A minibinder against a Terrabacteria response regulator

Target, a response regulator from the Terrabacteria group: MSDVDGERPVTSVRVLLAEDQGMMRGALALLLNLEEDMEVVAQVPAGDQIVAAALDARPDIALLDIELPGRSGLDAAADLREQLPSCKVLIVTTFGRPGYLRRAMEAGASGFLV

Starting binder, 65 residues: PSPYERRVLRAIFRIMAIILRFFAELAEEDGGSVEFEFYFNSEDEELVRTLEAAAQRAKEALKNQ

A model of the two together, with the target as the first chain:
């Protein structure tokens, strides 16, 4: 009867999403928000907006595309490691290039998906 | 390993699985294919092994579909 809202003791995992393609960004946000234990708390279309959005929203996970306007997701991951080390980074890209994995690991990314 | 860190790492795997399934289904409808590589970075080596094994199993399942 009053089970419309899930009364769970587990706090939702808070996600920041950085993707410059608006349709893809919206689709990913919807898919992630369908999960009861996850919430997309910030969305940015450009890499130079990532750190400011993360410091404001303080997400648990930053899901970053590599090729973003302004600043690459790899550079932003390195910035987050220095400025918000509690935030774990997951790198996702549709185009793998030589060296992306090594650069992602050097930036401290927790995951890398090609 | 902290309970918070374990929860976050499991969430990362779940996010990867959601993305993988989404693109695999789109590729199947269009007759295309997608390539995925999973990498995890954590000081909890047992958790990393568990997640890597699960990711490898999921990758093989999509390949055999």
């Amino acid at each position: 009867m009053s089970d419309v809202d899930g009364e769970r003791p587990v706090t939702s995992v808070r996600v920041l999403l950085a993707e410059d393609q608006g349709m893809m960004r919206g689709a990913l946000a919807l898919l992630l928000n369908l999960e009861e234990d996850m919430e997309v708390v910030a969305q940015v279309p450009a890499g130079d907006q990532i750190v400011a959005a993360a410091l404001d929203a303080r997400p648990d996970i930053a899901l970053l595309d590599i090729e973003l306007p302004g600043r690459s997701g790899l550079d932003a991951a390195a910035d987050l490691r220095e400025q918000l080390p509690s935030c774990k980074v997951l790198i996702v890209t549709t185009f793998g290039r030589p060296g992306y994995l090594r650069r992602a690991m050097e930036a401290g990314a927790s995951g890398f998906l090609v | 390993p902290s309970p918070y860190e374990r929860r976050v790492l499991r969430a990362i795997f779940r996010i990867m699985a959601i993305i993988l399934r989404f693109f695999a289904e789109l590729a199947e409808e269009d007759g295309g294919s997608v390539e995925f590589e999973f990498y995890f970075n954590s000081e909890d080596e047992e958790l990393v092994r568990t997640l890597e094994a699960a990711a490898q199993r999921a990758k093989e399942a999509l390949k055999n579909q």

The binder's first helix lies across a hydrophobic target surface that includes Val13, Leu32, Ile61, Leu90 and Leu113, bordered by Glu35, Asp37, Asp60 and Lys88. A binder strand pairs with the target backbone at Phe112 and Val114. All structures and outcomes here are computed predictions, not laboratory measurements. Edited residues are always the binder's, and the partners they touch are the target's.

1. Phe38 to Glu replaces a strand residue resting on target Leu113. With this edit, predicted binding appears diminished. No reliable pose emerges, but a charge probably suits this nonpolar spot poorly.

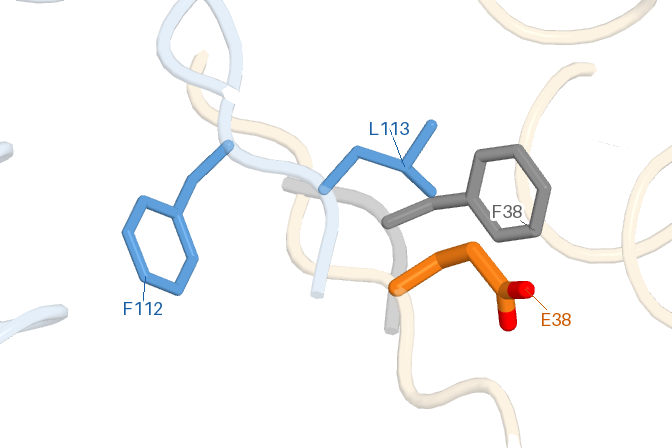
Phe38 to Glu, with the old side chain gray, the new one orange, and target Phe112 and Leu113 blue. In every panel, a dashed line is a polar contact in that particular model; a bond that most other predictions lack is treated as absent in the text.

2. Tyr4 to Arg and Phe23 to Arg replace a hydrogen-bond partner of Asp60 and a ring against Met24. What the pair does to predicted binding is strengthen it, and this becomes the working design. Arg4 forms a salt bridge with Asp60 and a hydrogen bond to the Ser86 backbone, while Arg23 bonds to the Thr93 backbone. Either polar anchor could explain the gain.

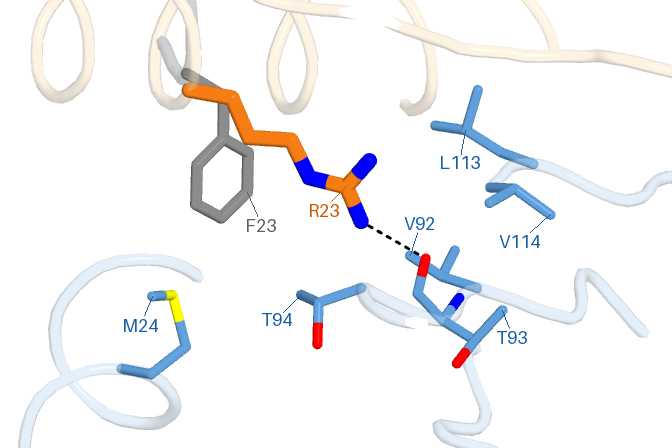
Phe23 to Arg near target Met24, Thr93 and Val114.

3. Ala11 to Asp, Ile12 to Leu and Phe40 to Tyr come together. Ala11 touches Val13, Ile12 meets Ile61 and Leu90, and Phe40 grazes Ser110 and Gly111. Judged against the working design, they confer greatly diminished predicted binding. The pose is uncertain; burying aspartate against Val13 is one plausible cause.

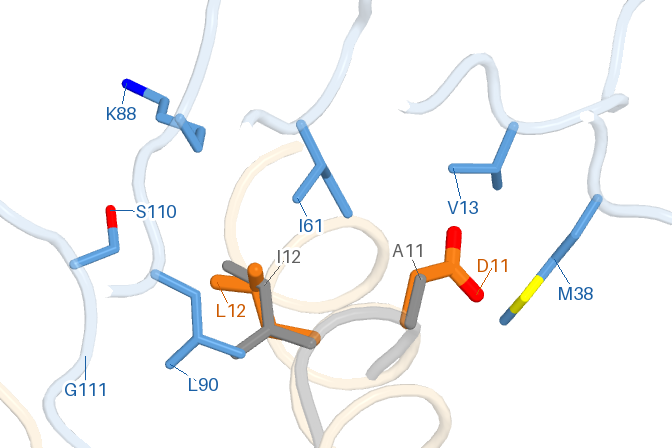
Ile12 to Leu and Ala11 to Asp near target Val13, Ile61 and Leu90.

4. The edit is Val8 to Leu, at a contact with Ile61 and Lys88. The effect on the modelled hold: tighter, and the edit stays. Leu8 also reaches Val13 and Asp60, suggesting that it fills space valine leaves open.

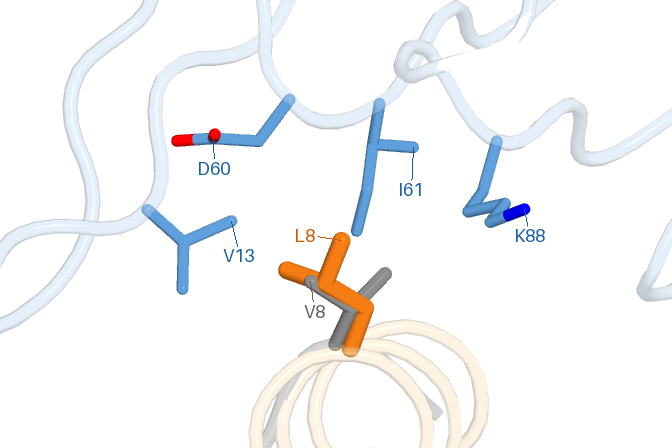
Val8 to Leu among target Val13, Asp60, Ile61 and Lys88.

5. Phe40 to Gln removes a ring that only brushes Ser110. The variant shows far poorer predicted binding. Gln40 finds no lasting partner, and hydrogen bonds from binder Glu37 and Asn41 to target Val114 and Ala109 disappear. The ring may brace the binder's own fold, positioning its strand.

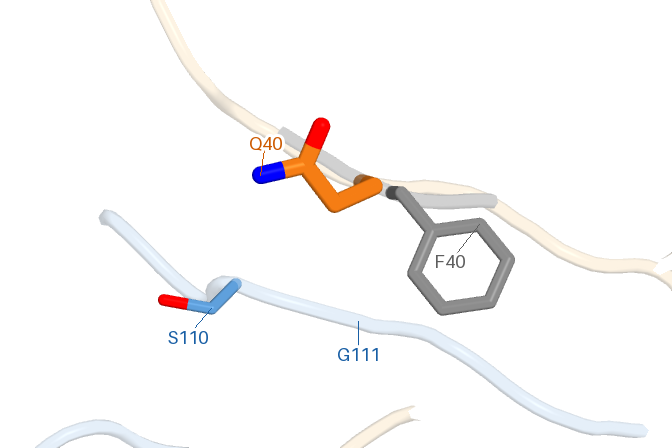
Phe40 to Gln beside target Ser110 and Gly111.

6. Tyr39 to His exchanges a ring lying against Leu101 and Phe112. In its presence, computed binding appears unaffected, so tyrosine stays. His39 preserves both contacts and the backbone pairing with Phe112, so a smaller ring seems sufficient.

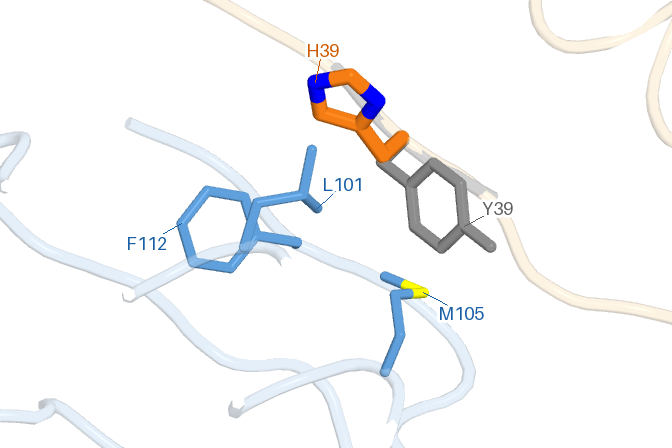
Tyr39 to His near target Leu101, Met105 and Phe112.

7. Arg4 to Lys and Ile19 to Leu alter the link to Asp60 and Ser86 and a contact with Leu63 and Leu113. Together they weaken predicted binding. Lys4 scarcely reaches Asp60, while Leu19 adds Leu28. The lost arginine bonds are a likely cause, though leucine's shape may contribute.

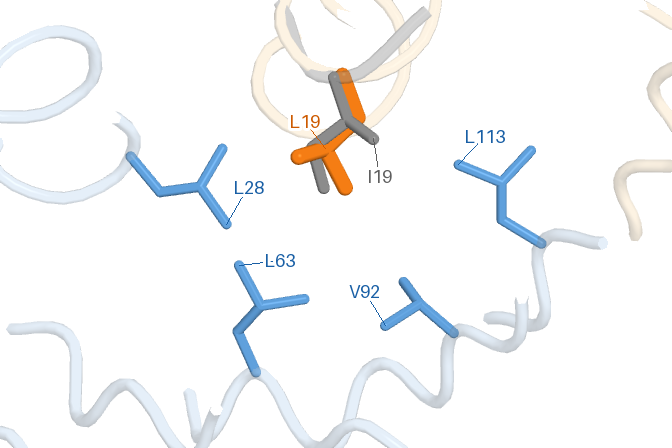
Ile19 to Leu among target Leu28, Leu63 and Leu113.

8. Met16 to Gly deletes a side chain covering Leu90 and Gly111 through Leu113. Against the working design, it confers improved predicted binding and is kept. Gly16 makes little contact, but binder Phe38 now meets target Leu90 and Phe112, and binder Leu9 meets Ser110. Although glycine usually destabilizes helices, removing bulk may let its neighbours settle closer.

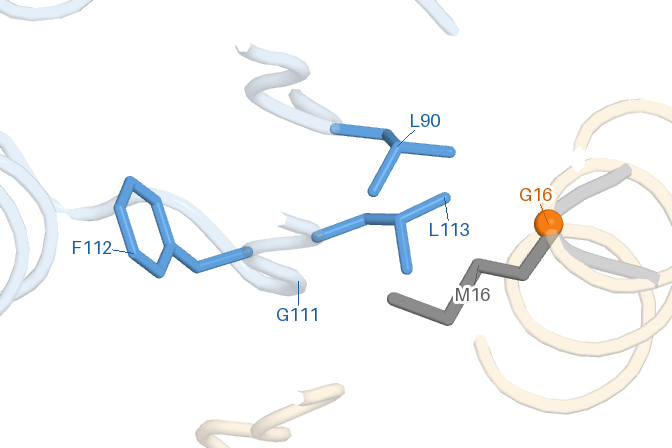
Met16 to Gly near target Leu90, Phe112 and Leu113.

9. The edit is Phe36 to Pro, in a loop touching Leu113. The modelled hold becomes tighter, and proline is carried forward. Pro36 merely skims Val114, and binder Phe38 loses its new partners. The contacts do not explain the gain; proline may stiffen the approach to the strand.

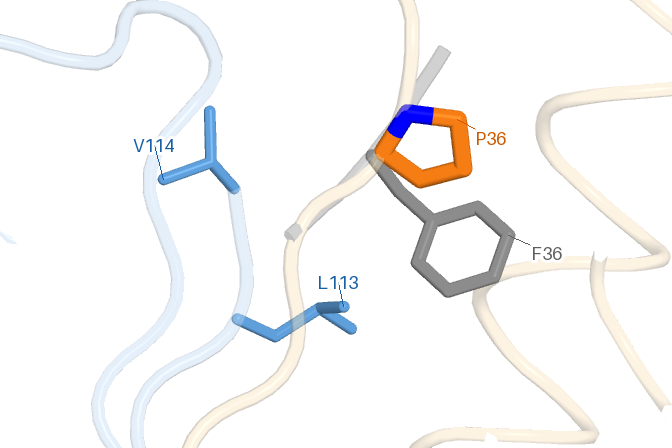
Phe36 to Pro beside target Leu113 and Val114.

10. Arg7 to Leu replaces a hydrogen-bond donor to the target's Thr11 backbone. The variant shows essentially unchanged predicted binding and is not kept. Leu7 only grazes Val13, suggesting that the bond is dispensable.

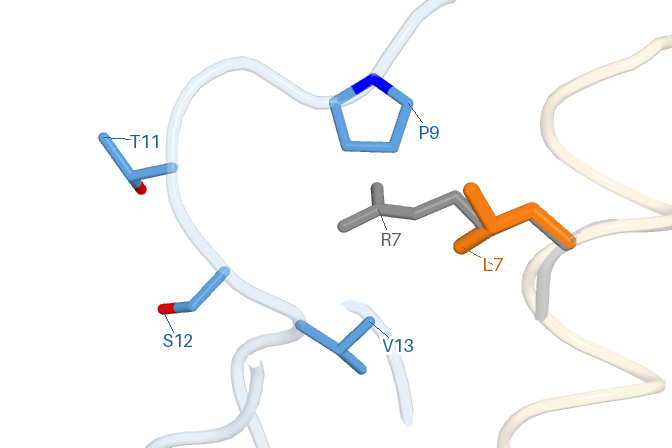
Arg7 to Leu near target Thr11 and Val13.

11. Leu8 to Met revisits the contact with Val13, Asp60, Ile61 and Lys88. With methionine, modelled binding appears unaffected, and leucine stays. Met8 has the same partners, so reach beyond valine's seems to matter more than exact shape.

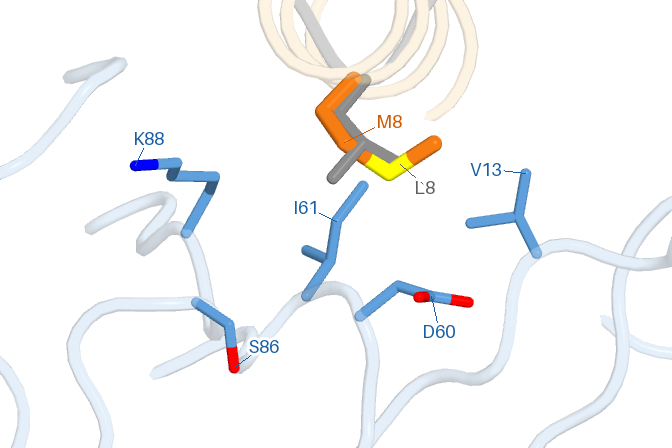
Leu8 to Met among target Val13, Asp60, Ile61 and Lys88.

12. Ile15 to Thr, Ile19 to Phe and Tyr39 to Asn span helix and strand. Ile15 sits among Leu32, Met38, Ile61, Leu63 and Leu90; Ile19 touches Leu63 and Leu113; Tyr39 covers Leu101 and Phe112. What they do to predicted binding is weaken it greatly. Thr15 retains only Leu63 and Leu90, Phe19 trades Leu63 for Leu28 and Val92, and Asn39 loses packing against Phe112. Poorer hydrophobic fit is likely, though no edit is isolated.

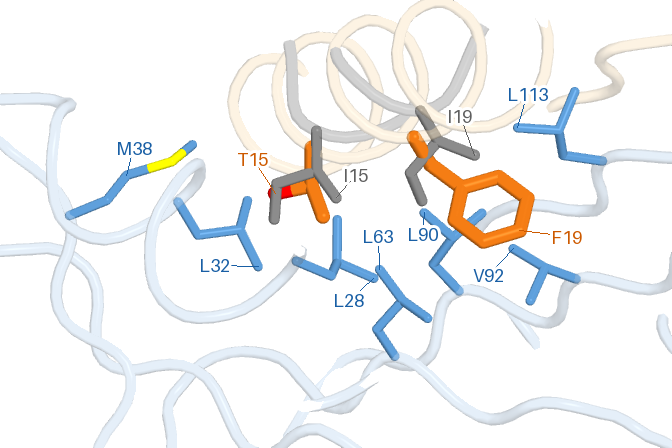
Ile15 to Thr and Ile19 to Phe near target Leu28, Leu63 and Leu90.

13. Arg7 to Lys, Leu9 to Gln and Phe22 to Ile alter contacts with Thr11, Ser110 and a helical patch of Met24, Ala27, Leu28 and Leu31, respectively. Against the working design, they confer sharply diminished predicted binding. Lys7 keeps its bond, Gln9 bonds to the Ser110 backbone, and Ile22 loses Ala27 and Leu28. Binder Glu5 also loses its salt bridge to Lys88. Reduced packing at position 9 or 22 may be responsible.

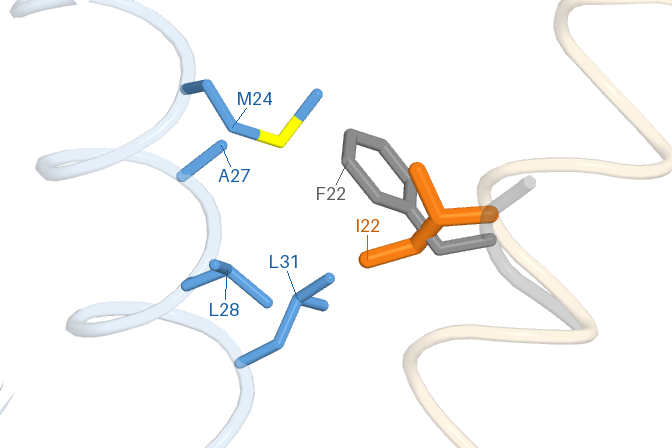
Phe22 to Ile against target Met24, Ala27, Leu28 and Leu31.

14. The edit is Glu5 to Asp, shortening the partner of Lys88. The computed hold is neither tighter nor looser, and glutamate stays. Asp5 maintains the salt bridge, so either acid seems adequate.

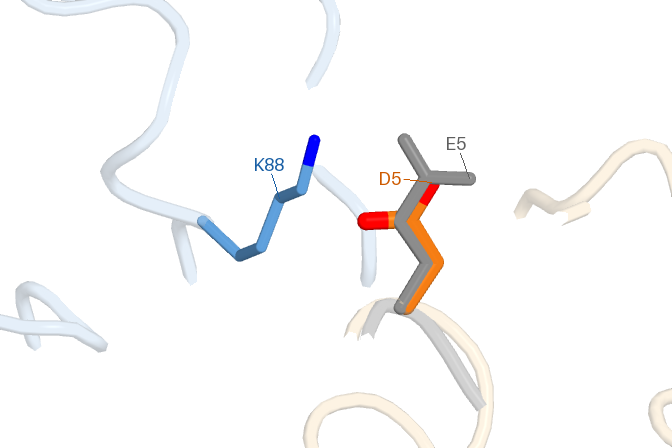
Glu5 to Asp beside target Lys88.

15. Arg14 to His and Asn41 to Ala change polar residues. Arg14 pairs with target Glu35 and Asp37 and touches Met38; Asn41 engages Met105, Ala109 and Ser110. The variant shows similar predicted binding and is set aside. His14 hydrogen-bonds to Glu35 and still touches Met38, while Ala41 keeps Met105 and the backbone bond to Ser110. These contacts apparently suffice.

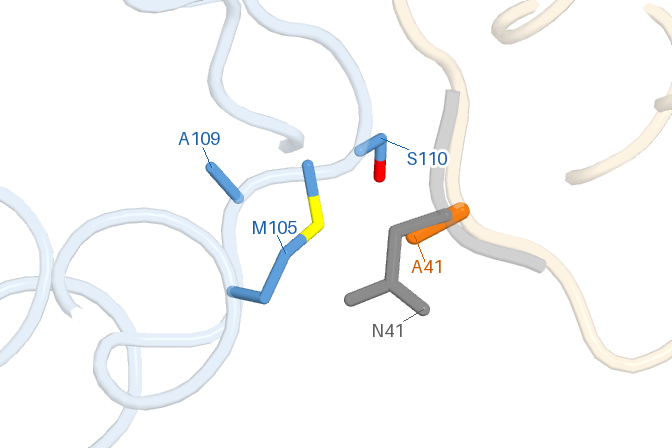
Asn41 to Ala near target Met105, Ala109 and Ser110.

16. Leu9 to Thr shortens a side chain resting on Ser110. In its presence, predicted binding appears greatly diminished. Thr9 makes no persistent contact. That small loss hardly explains the drop, so threonine's poorer fit in helices may contribute.

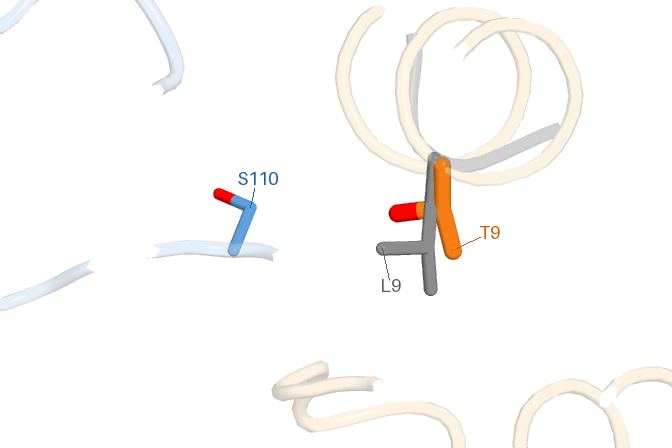
Leu9 to Thr beside target Ser110.

17. Ile18 to Thr, Ile19 to Val and Leu20 to Ala trim consecutive residues. Ile18 touches Leu31 and Glu35, Ile19 meets Leu63 and Leu113, and Leu20 touches Leu113. What they do to predicted binding is strengthen it, and all are kept. Thr18 lies against Leu31 and Leu32, Val19 retains Leu113, Ala20 only brushes it, and binder Leu26 gains Met24. Less bulk may seat the helix better, though the credit cannot be divided.

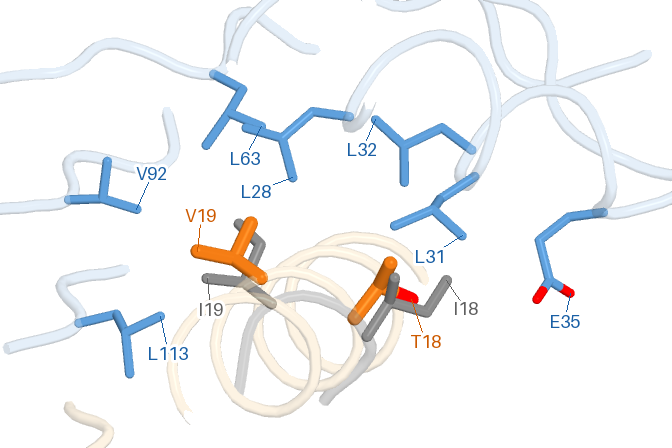
Ile19 to Val and Ile18 to Thr near target Leu31, Leu32 and Leu113.

18. Tyr39 to Gly removes the ring from Leu101 and Phe112. Judged against the working design, it confers diminished predicted binding. Only the backbone bond to Phe112 survives, suggesting a cost from lost packing or a more flexible strand.

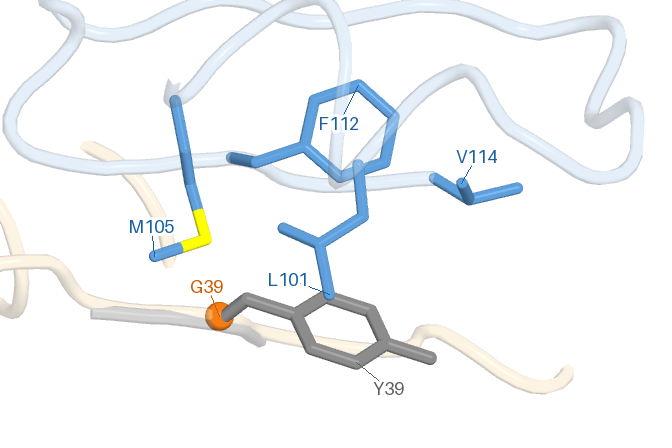
Tyr39 to Gly near target Leu101 and Phe112.

19. The edits are Phe22 to Tyr, on the patch from Met24 to Leu31, and Tyr39 to His, against Leu101 and Phe112. The modelled hold is about the same, and neither is adopted. Both rings keep their partners, consistent with tolerance for similar aromatics.

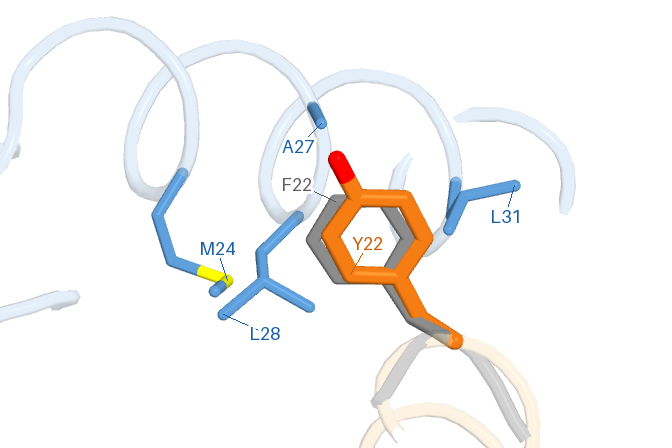
Phe22 to Tyr against target Met24, Ala27, Leu28 and Leu31.

The best design comes from trial 17, with a confidently modelled interface and far better predicted binding than the start. It carries Tyr4 to Arg, Val8 to Leu, Met16 to Gly, Ile18 to Thr, Ile19 to Val, Leu20 to Ala, Phe23 to Arg and Phe36 to Pro.

Final binder: PSPRERRLLRAIFRIGATVARFRAELAEEDGGSVEPEFYFNSEDEELVRTLEAAAQRAKEALKNQ

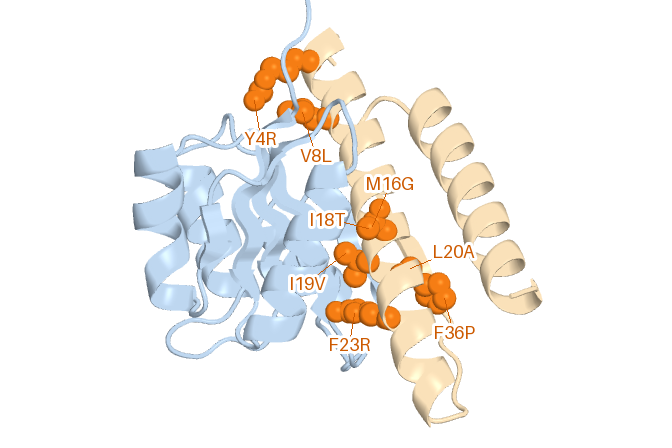
The final complex, with the target pale blue, the binder pale orange, and side chains that differ from the start as orange spheres.

The predictions favor a binder helix with a hydrophobic face: Leu or Met at 8, Leu at 9, and room left by Gly at 16. Grouped edits also point, less certainly, to Ala11, Ile12 and Ile15, small residues at 18 to 20, an aromatic at 22, and arginines at 4 and 23 reaching target Asp60 and the Thr93 backbone. Around the binder's paired strand, they favor Pro36, Phe38, Tyr or His at 39, and Phe40. They disfavor Thr at 9, an acid at 38, Gly at 39, Gln at 40 and, probably, polar residues at 11 and 15.